User: How can a small protein grip a site where greasy isoleucines and valines, interspersed with glycines, lie beside positively charged lysines and arginines? The target is an SRPBCC family protein from Actinomycetota, possibly one domain of it, and the binder has 82 residues.

Target: MSRITVSIELNASPARVWEIVEPVERHIDWMADAVAIRFHSDQTRGVGTSFDCDTKVGPIKLTDKMEITHWIPGEAMGVKHSGIVTGTGVFTLSPLDSGNRTQFTWSEKLTFPWWLGGPIGEVIGGGIVLKAIWRRNLKKLKALVEAAPK

Starting binder: MKNLTIEEQEEMFKKLIKGEDSDDPEEIEYRMKVIKKLLSNEKLREKAMKYYYKLEKVYKGENGMDEAELLALAFFLAVISQ

Model: It has to cover nonpolar surface while accommodating the charges nearby. Initially, binder F13, L16, I17 and I35 gather around target I128, binder F76 lies against target F112, G121, I124 and G125, and an acidic binder loop pairs with target K131 and R135. All structures and effects on binding here are computed predictions, presumably reasonable guesses, rather than measurements.

User: What does the binder edit K47Q do?

Model: K47, in helix 3, has no lasting contact with the target. Even so, the variant is far inferior by the score, and it cannot be placed reliably on the target. The contacts do not explain this.

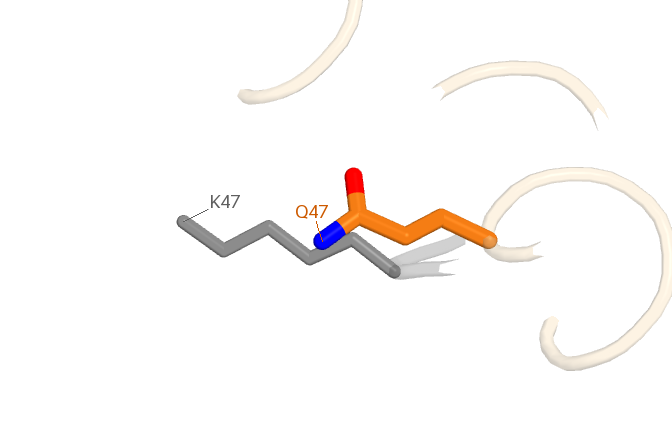
K47Q is overlaid on the earlier pose, with the old side chain gray and the new one orange; target residues, otherwise blue, are too distant to appear. In every panel, a dashed line is a polar contact in that particular model; the discussion ignores those that don't recur across predictions.

User: And D23Y?

Model: D23, in the acidic loop, forms a salt bridge with target K131. The edit is predicted to be harmless but no improvement, so the starting design remains the running best. Tyrosine only grazes target R3 and G127, which suggests that this bridge is dispensable here.

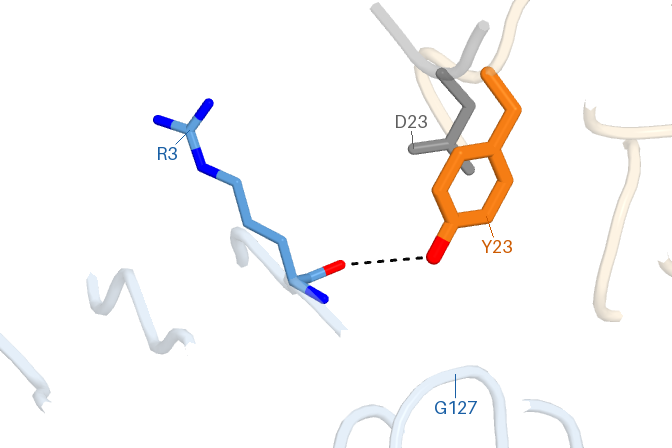
D23Y appears with target R3 and G127, the old binder overlaid on the new pose.

User: What about A72Y?

Model: A72, in helix 4, lightly brushes target I124, I128 and V129. The variant is expected to be a much weaker binder. No dependable binding arrangement emerges, probably because the ring needs more room than this spot offers.

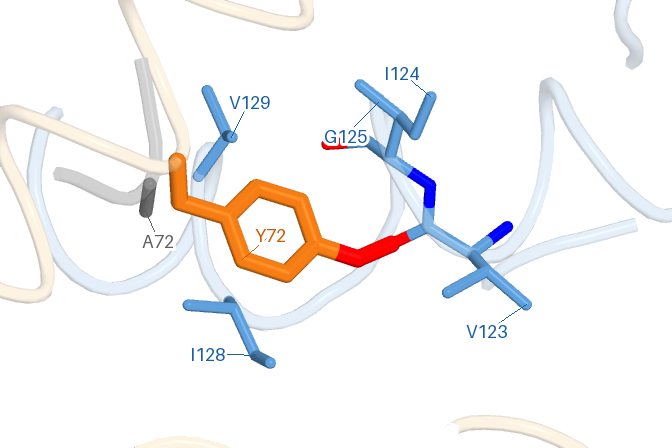
A72Y is shown among target V123, I124, G125, I128 and V129.

User: How does D21Q fare?

Model: Loop residue D21 makes salt bridges with target K131 and R135. Replacing it is predicted to be harmful, and the binder's placement becomes uncertain. Glutamine can form hydrogen bonds but carries no charge, so lost attraction to this basic patch is a plausible cause.

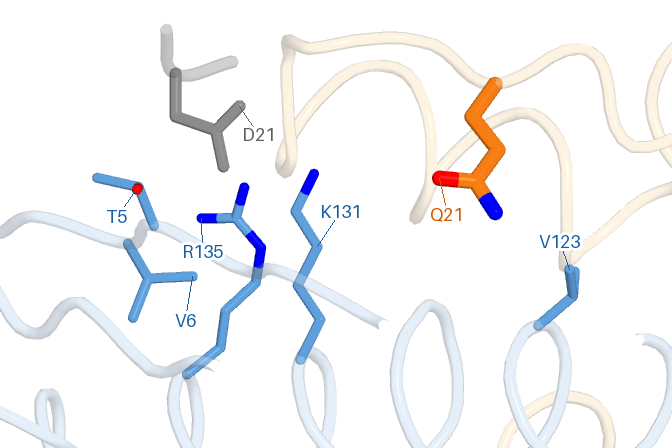
D21Q is overlaid on the earlier pose near target T5, V6, V123, K131 and R135.

User: What happens with V79H?

Model: V79, in helix 4, rests against target I120. By the score, this variant is far inferior. Its position on the target is unresolved, but a larger, polar ring presumably makes a poor partner for isoleucine.

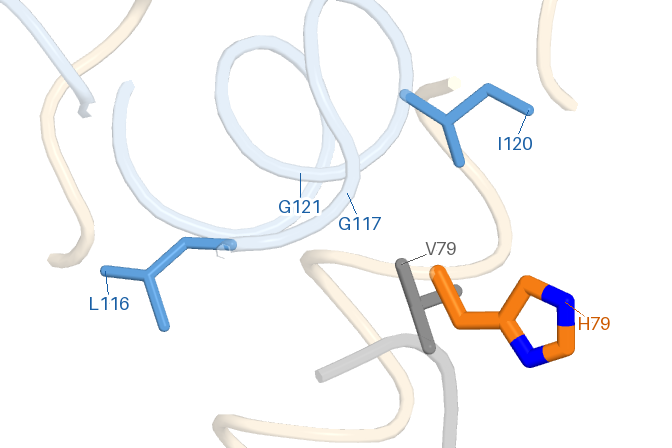
V79H is overlaid on the earlier pose beside target L116, G117, I120 and G121.

User: Suppose L16M, D23N and V79L come together?

Model: L16, in helix 1, touches target I128, while D23 pairs with target K131 and V79 meets target I120. The combination is predicted to be very harmful and yields no trustworthy complex. These conservative edits may disturb a close fit, though none can be blamed individually.

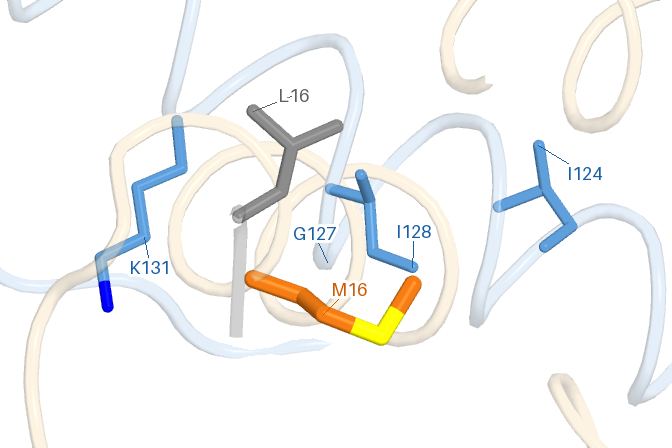
L16M is overlaid on the earlier pose near target I124, G127, I128 and K131.

User: What about E42P, E46K and K57E?

Model: All three sit in helix 3, without steady target contacts. The variant is expected to be a much stronger binder and becomes the running best, carrying all three edits forward.

The new residues also stay off the target. Elsewhere, binder L16 gains a backbone hydrogen bond to target R135 and binder I35 meets target I124, while binder D21 loses its bridge to target K131. Proline near the start of a helix and rearranged surface charges might steady the fold, but their contributions cannot be separated.

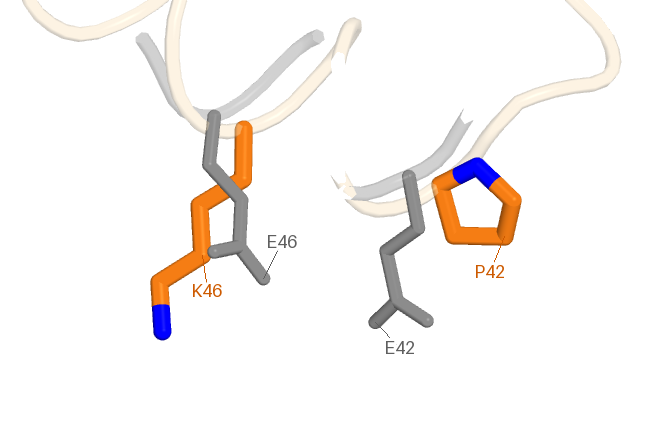
E42P and E46K are shown with no target residue close enough to draw.

User: How about K37A, L44I and M65L?

Model: K37 in helix 2 and L44 in helix 3 have no regular target partner, and loop residue M65 skims target V57, G58 and R136. The result is far inferior to the running best by the score. L65 brushes target A132 and R136, and the binder shifts, losing its L16 hydrogen bond, its D23 salt bridge and its Y30 contact with target V123. Altered packing within the binder may be what moves it.

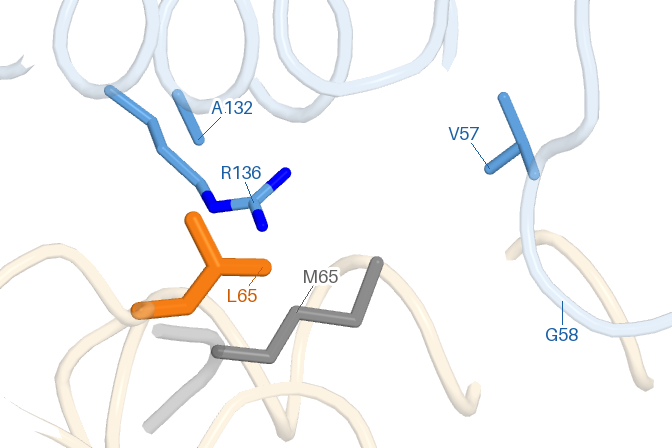
M65L appears with target V57, G58, A132 and R136.

User: What does E20D do?

Model: In the running best, loop residue E20 only just reaches target S7 and R135. Shortening it is predicted to be helpful, and E20D joins the running best. Aspartate keeps the charge and a faint contact with S7, while binder D23 gains contact with target T5 and binder I35 leaves target I124. The shorter side chain may let the loop settle against the target's strand.

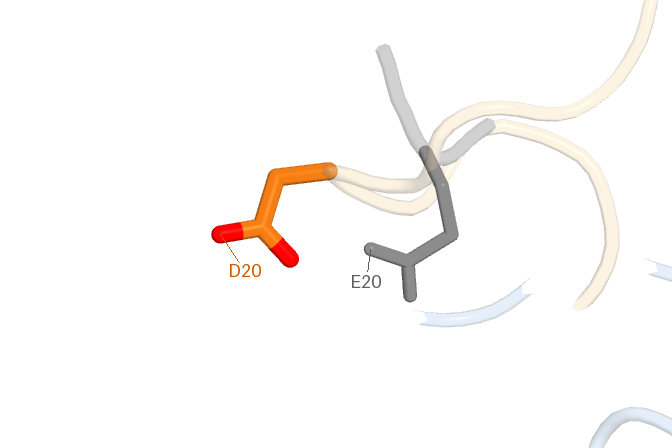
E20D is shown with the old binder overlaid on the new pose and no target residue near enough to draw.

User: And L16W, Y59Q and I80L?

Model: L16 contacts target I128, Y59 in helix 3 covers target G58 and P59, and I80 in helix 4 meets target L116. A much weaker binder is expected. W16 reaches target I128 and K131, and L80 target I60 and L116, but Q59 has no steady partner and binder I17 loses its hold on I128 and K131. Tryptophan may displace its neighbor, and losing the tyrosine ring may also cost something.

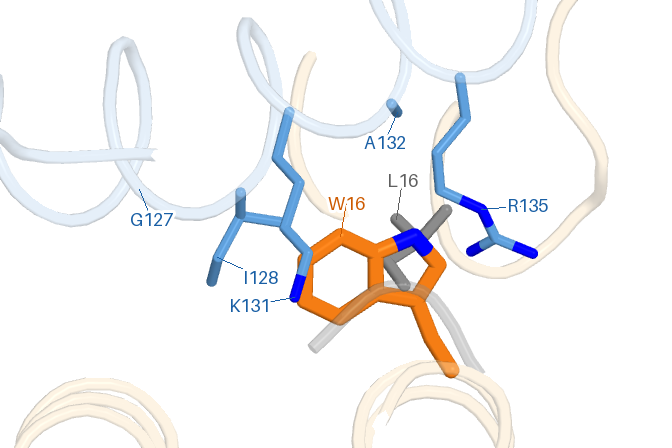
L16W is shown beside target G127, I128, K131, A132 and R135.

User: What comes of I17E, R31M and M65F?

Model: I17, in helix 1, touches target I128 and makes a backbone hydrogen bond to target K131. R31, in helix 2, bonds to the backbone of target R3 and lies against target V123 and G127, though near K131's like charge. M65 grazes target G58 and R136. Together the edits are predicted to be very harmful.

M31 contacts target V123, G127 and I128, and F65 target A132, I133 and R136, but E17 disengages and binder L16 loses I128. The added nonpolar contact apparently cannot make up for lost hydrogen bonds and a loosened helix 1.

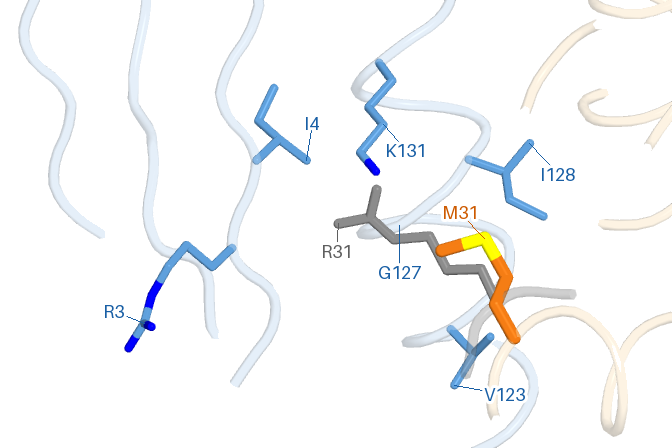
R31M appears with target R3, I4, V123, G127, I128 and K131.

User: What about S22L, R31L and V34Y?

Model: Loop residue S22 sits against target T5, R31 has the contacts just described, and V34 in helix 2 touches target V123. This variant is far inferior by the score. The binder shifts: L22 leaves the target, L31 keeps only V123, Y34 meets target P119 and I120, and binder F13 and I17 lose target I128. The bulky tyrosine or the loss of polar side chains could be responsible.

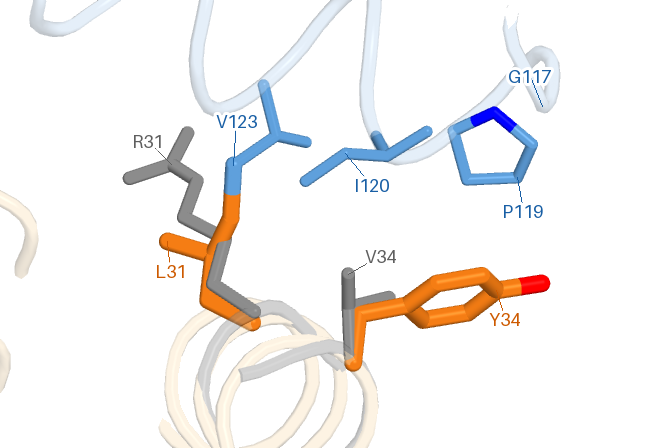
R31L and V34Y appear with target G117, P119, I120 and V123, the old binder overlaid on the new pose.

User: How do R31Y, N63D and F76H fare?

Model: R31 bonds to target R3, and loop residue N63 makes hydrogen bonds with target A32 and R136. F76 nestles among target I60, F112, G121, I124 and G125. The variant is expected to bind much more weakly.

Y31 keeps target V123 and G127 but lacks the R3 bond, and D63 scarcely reaches R136. H76 bonds to the backbone of target L116 but retains only I124 and G125 of its former partners. Histidine probably suits this greasy hollow less well, although all three edits remove contacts.

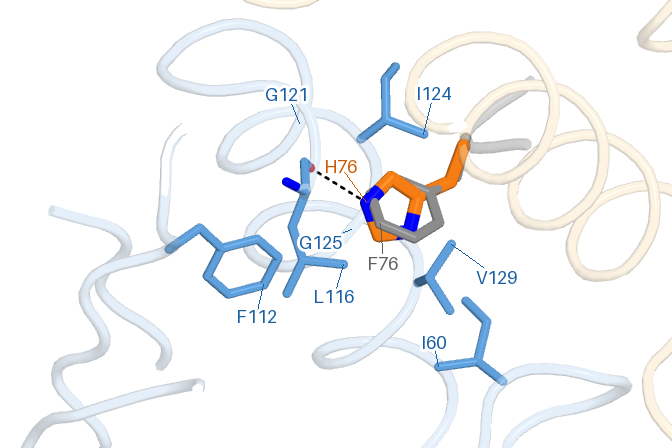
F76H is shown among target I60, F112, L116, G121, I124, G125 and V129.

User: And A68D?

Model: A68, in helix 4, has no persistent target contact. The variant is about level by the score, so the edit is not kept. Aspartate finds no partner either and may simply face water, though binder D23 loses its packing against target T5.

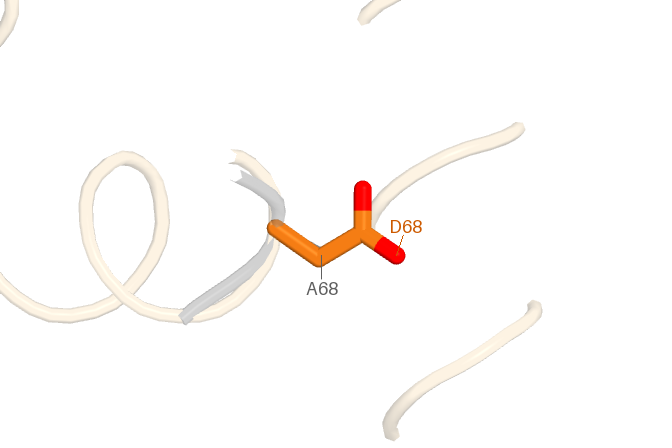
A68D is shown with no target residue in drawing range.

User: What happens with K18F, Y51I and K54D?

Model: K18 in helix 1, like Y51 and K54 in helix 3, makes no sustained contact with the target. The variant is superior by the score, and all three edits enter the running best. The new residues do not engage the target either, but binder R31 gains target I128, while binder N63 loses packing against target A32. The benefit is presumably indirect and cannot be assigned to one edit.

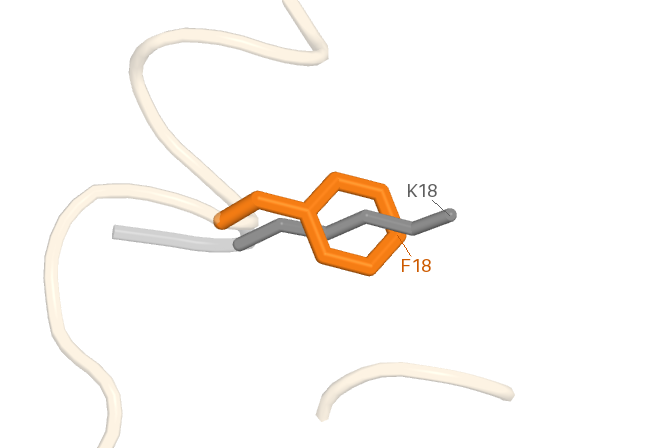
K18F is shown without target residues, none being close enough.

User: What about L16V, E62L and V79A?

Model: L16 and V79 touch target I128 and I120 respectively, and loop residue E62 forms a salt bridge with target K56. The set is predicted to be very harmful, leaving no reliable placement. Trimming two nonpolar side chains while removing a charge pair plausibly takes away too much grip.

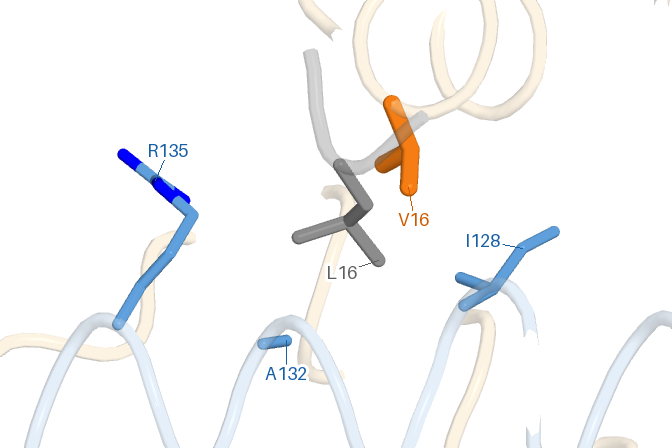
L16V appears beside target I128, A132 and R135.

User: What does A72I do?

Model: A72 still brushes target I124, I128 and V129. The variant is expected to be a weaker binder and is not kept. Isoleucine presses against those same residues, and binder L16 and D21 gain links to target R135, but binder F13 loses I128. As with tyrosine, extra bulk here may disturb the surrounding fit.

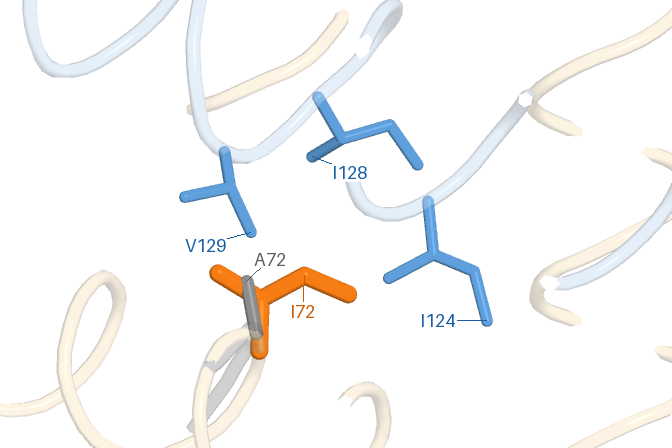
A72I is shown against target I124, I128 and V129.

User: Which design is best overall?

Model: It carries E42P, E46K, K57E, E20D, K18F, Y51I and K54D. It is far superior to the start by the score, and its interface is confidently predicted.

Its sequence: MKNLTIEEQEEMFKKLIFGDDSDDPEEIEYRMKVIKKLLSNPKLRKKAMKIYYDLEEVYKGENGMDEAELLALAFFLAVISQ

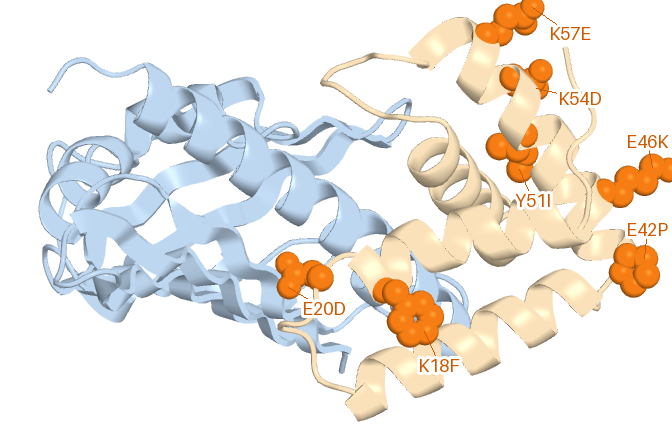
The whole final complex shows the target in pale blue and the binder in pale orange, with side chains that differ from the start as orange spheres.

User: So what does this target want from a binder?

Model: The predictions favor a closely fitted nonpolar center. Binder F13, L16 and I17 surround target I128, binder Y30 and V34 cover target V123, and binder L38 and V79 meet target I120. Aromatic binder residues F76 and Y59 lie against target G121 and G125, and target G58 and P59, respectively.

At the rim they favor polar partners: an acidic binder loop with aspartate at 20 and 21 near the target's strand and basic patch, hydrogen bonds from binder R31 and N63, and binder E62 and E69 opposite target K56 and R136. Many of these preferences rest on modelled contacts or grouped edits, so they are tentative.

Single edits argue against enlarging binder A72, neutralizing D21, or placing histidine at 79 or glutamine at 47. Added contact alone is no sign of stronger predicted binding. The favored designs keep the central side chains and vary the rim or positions outside the interface.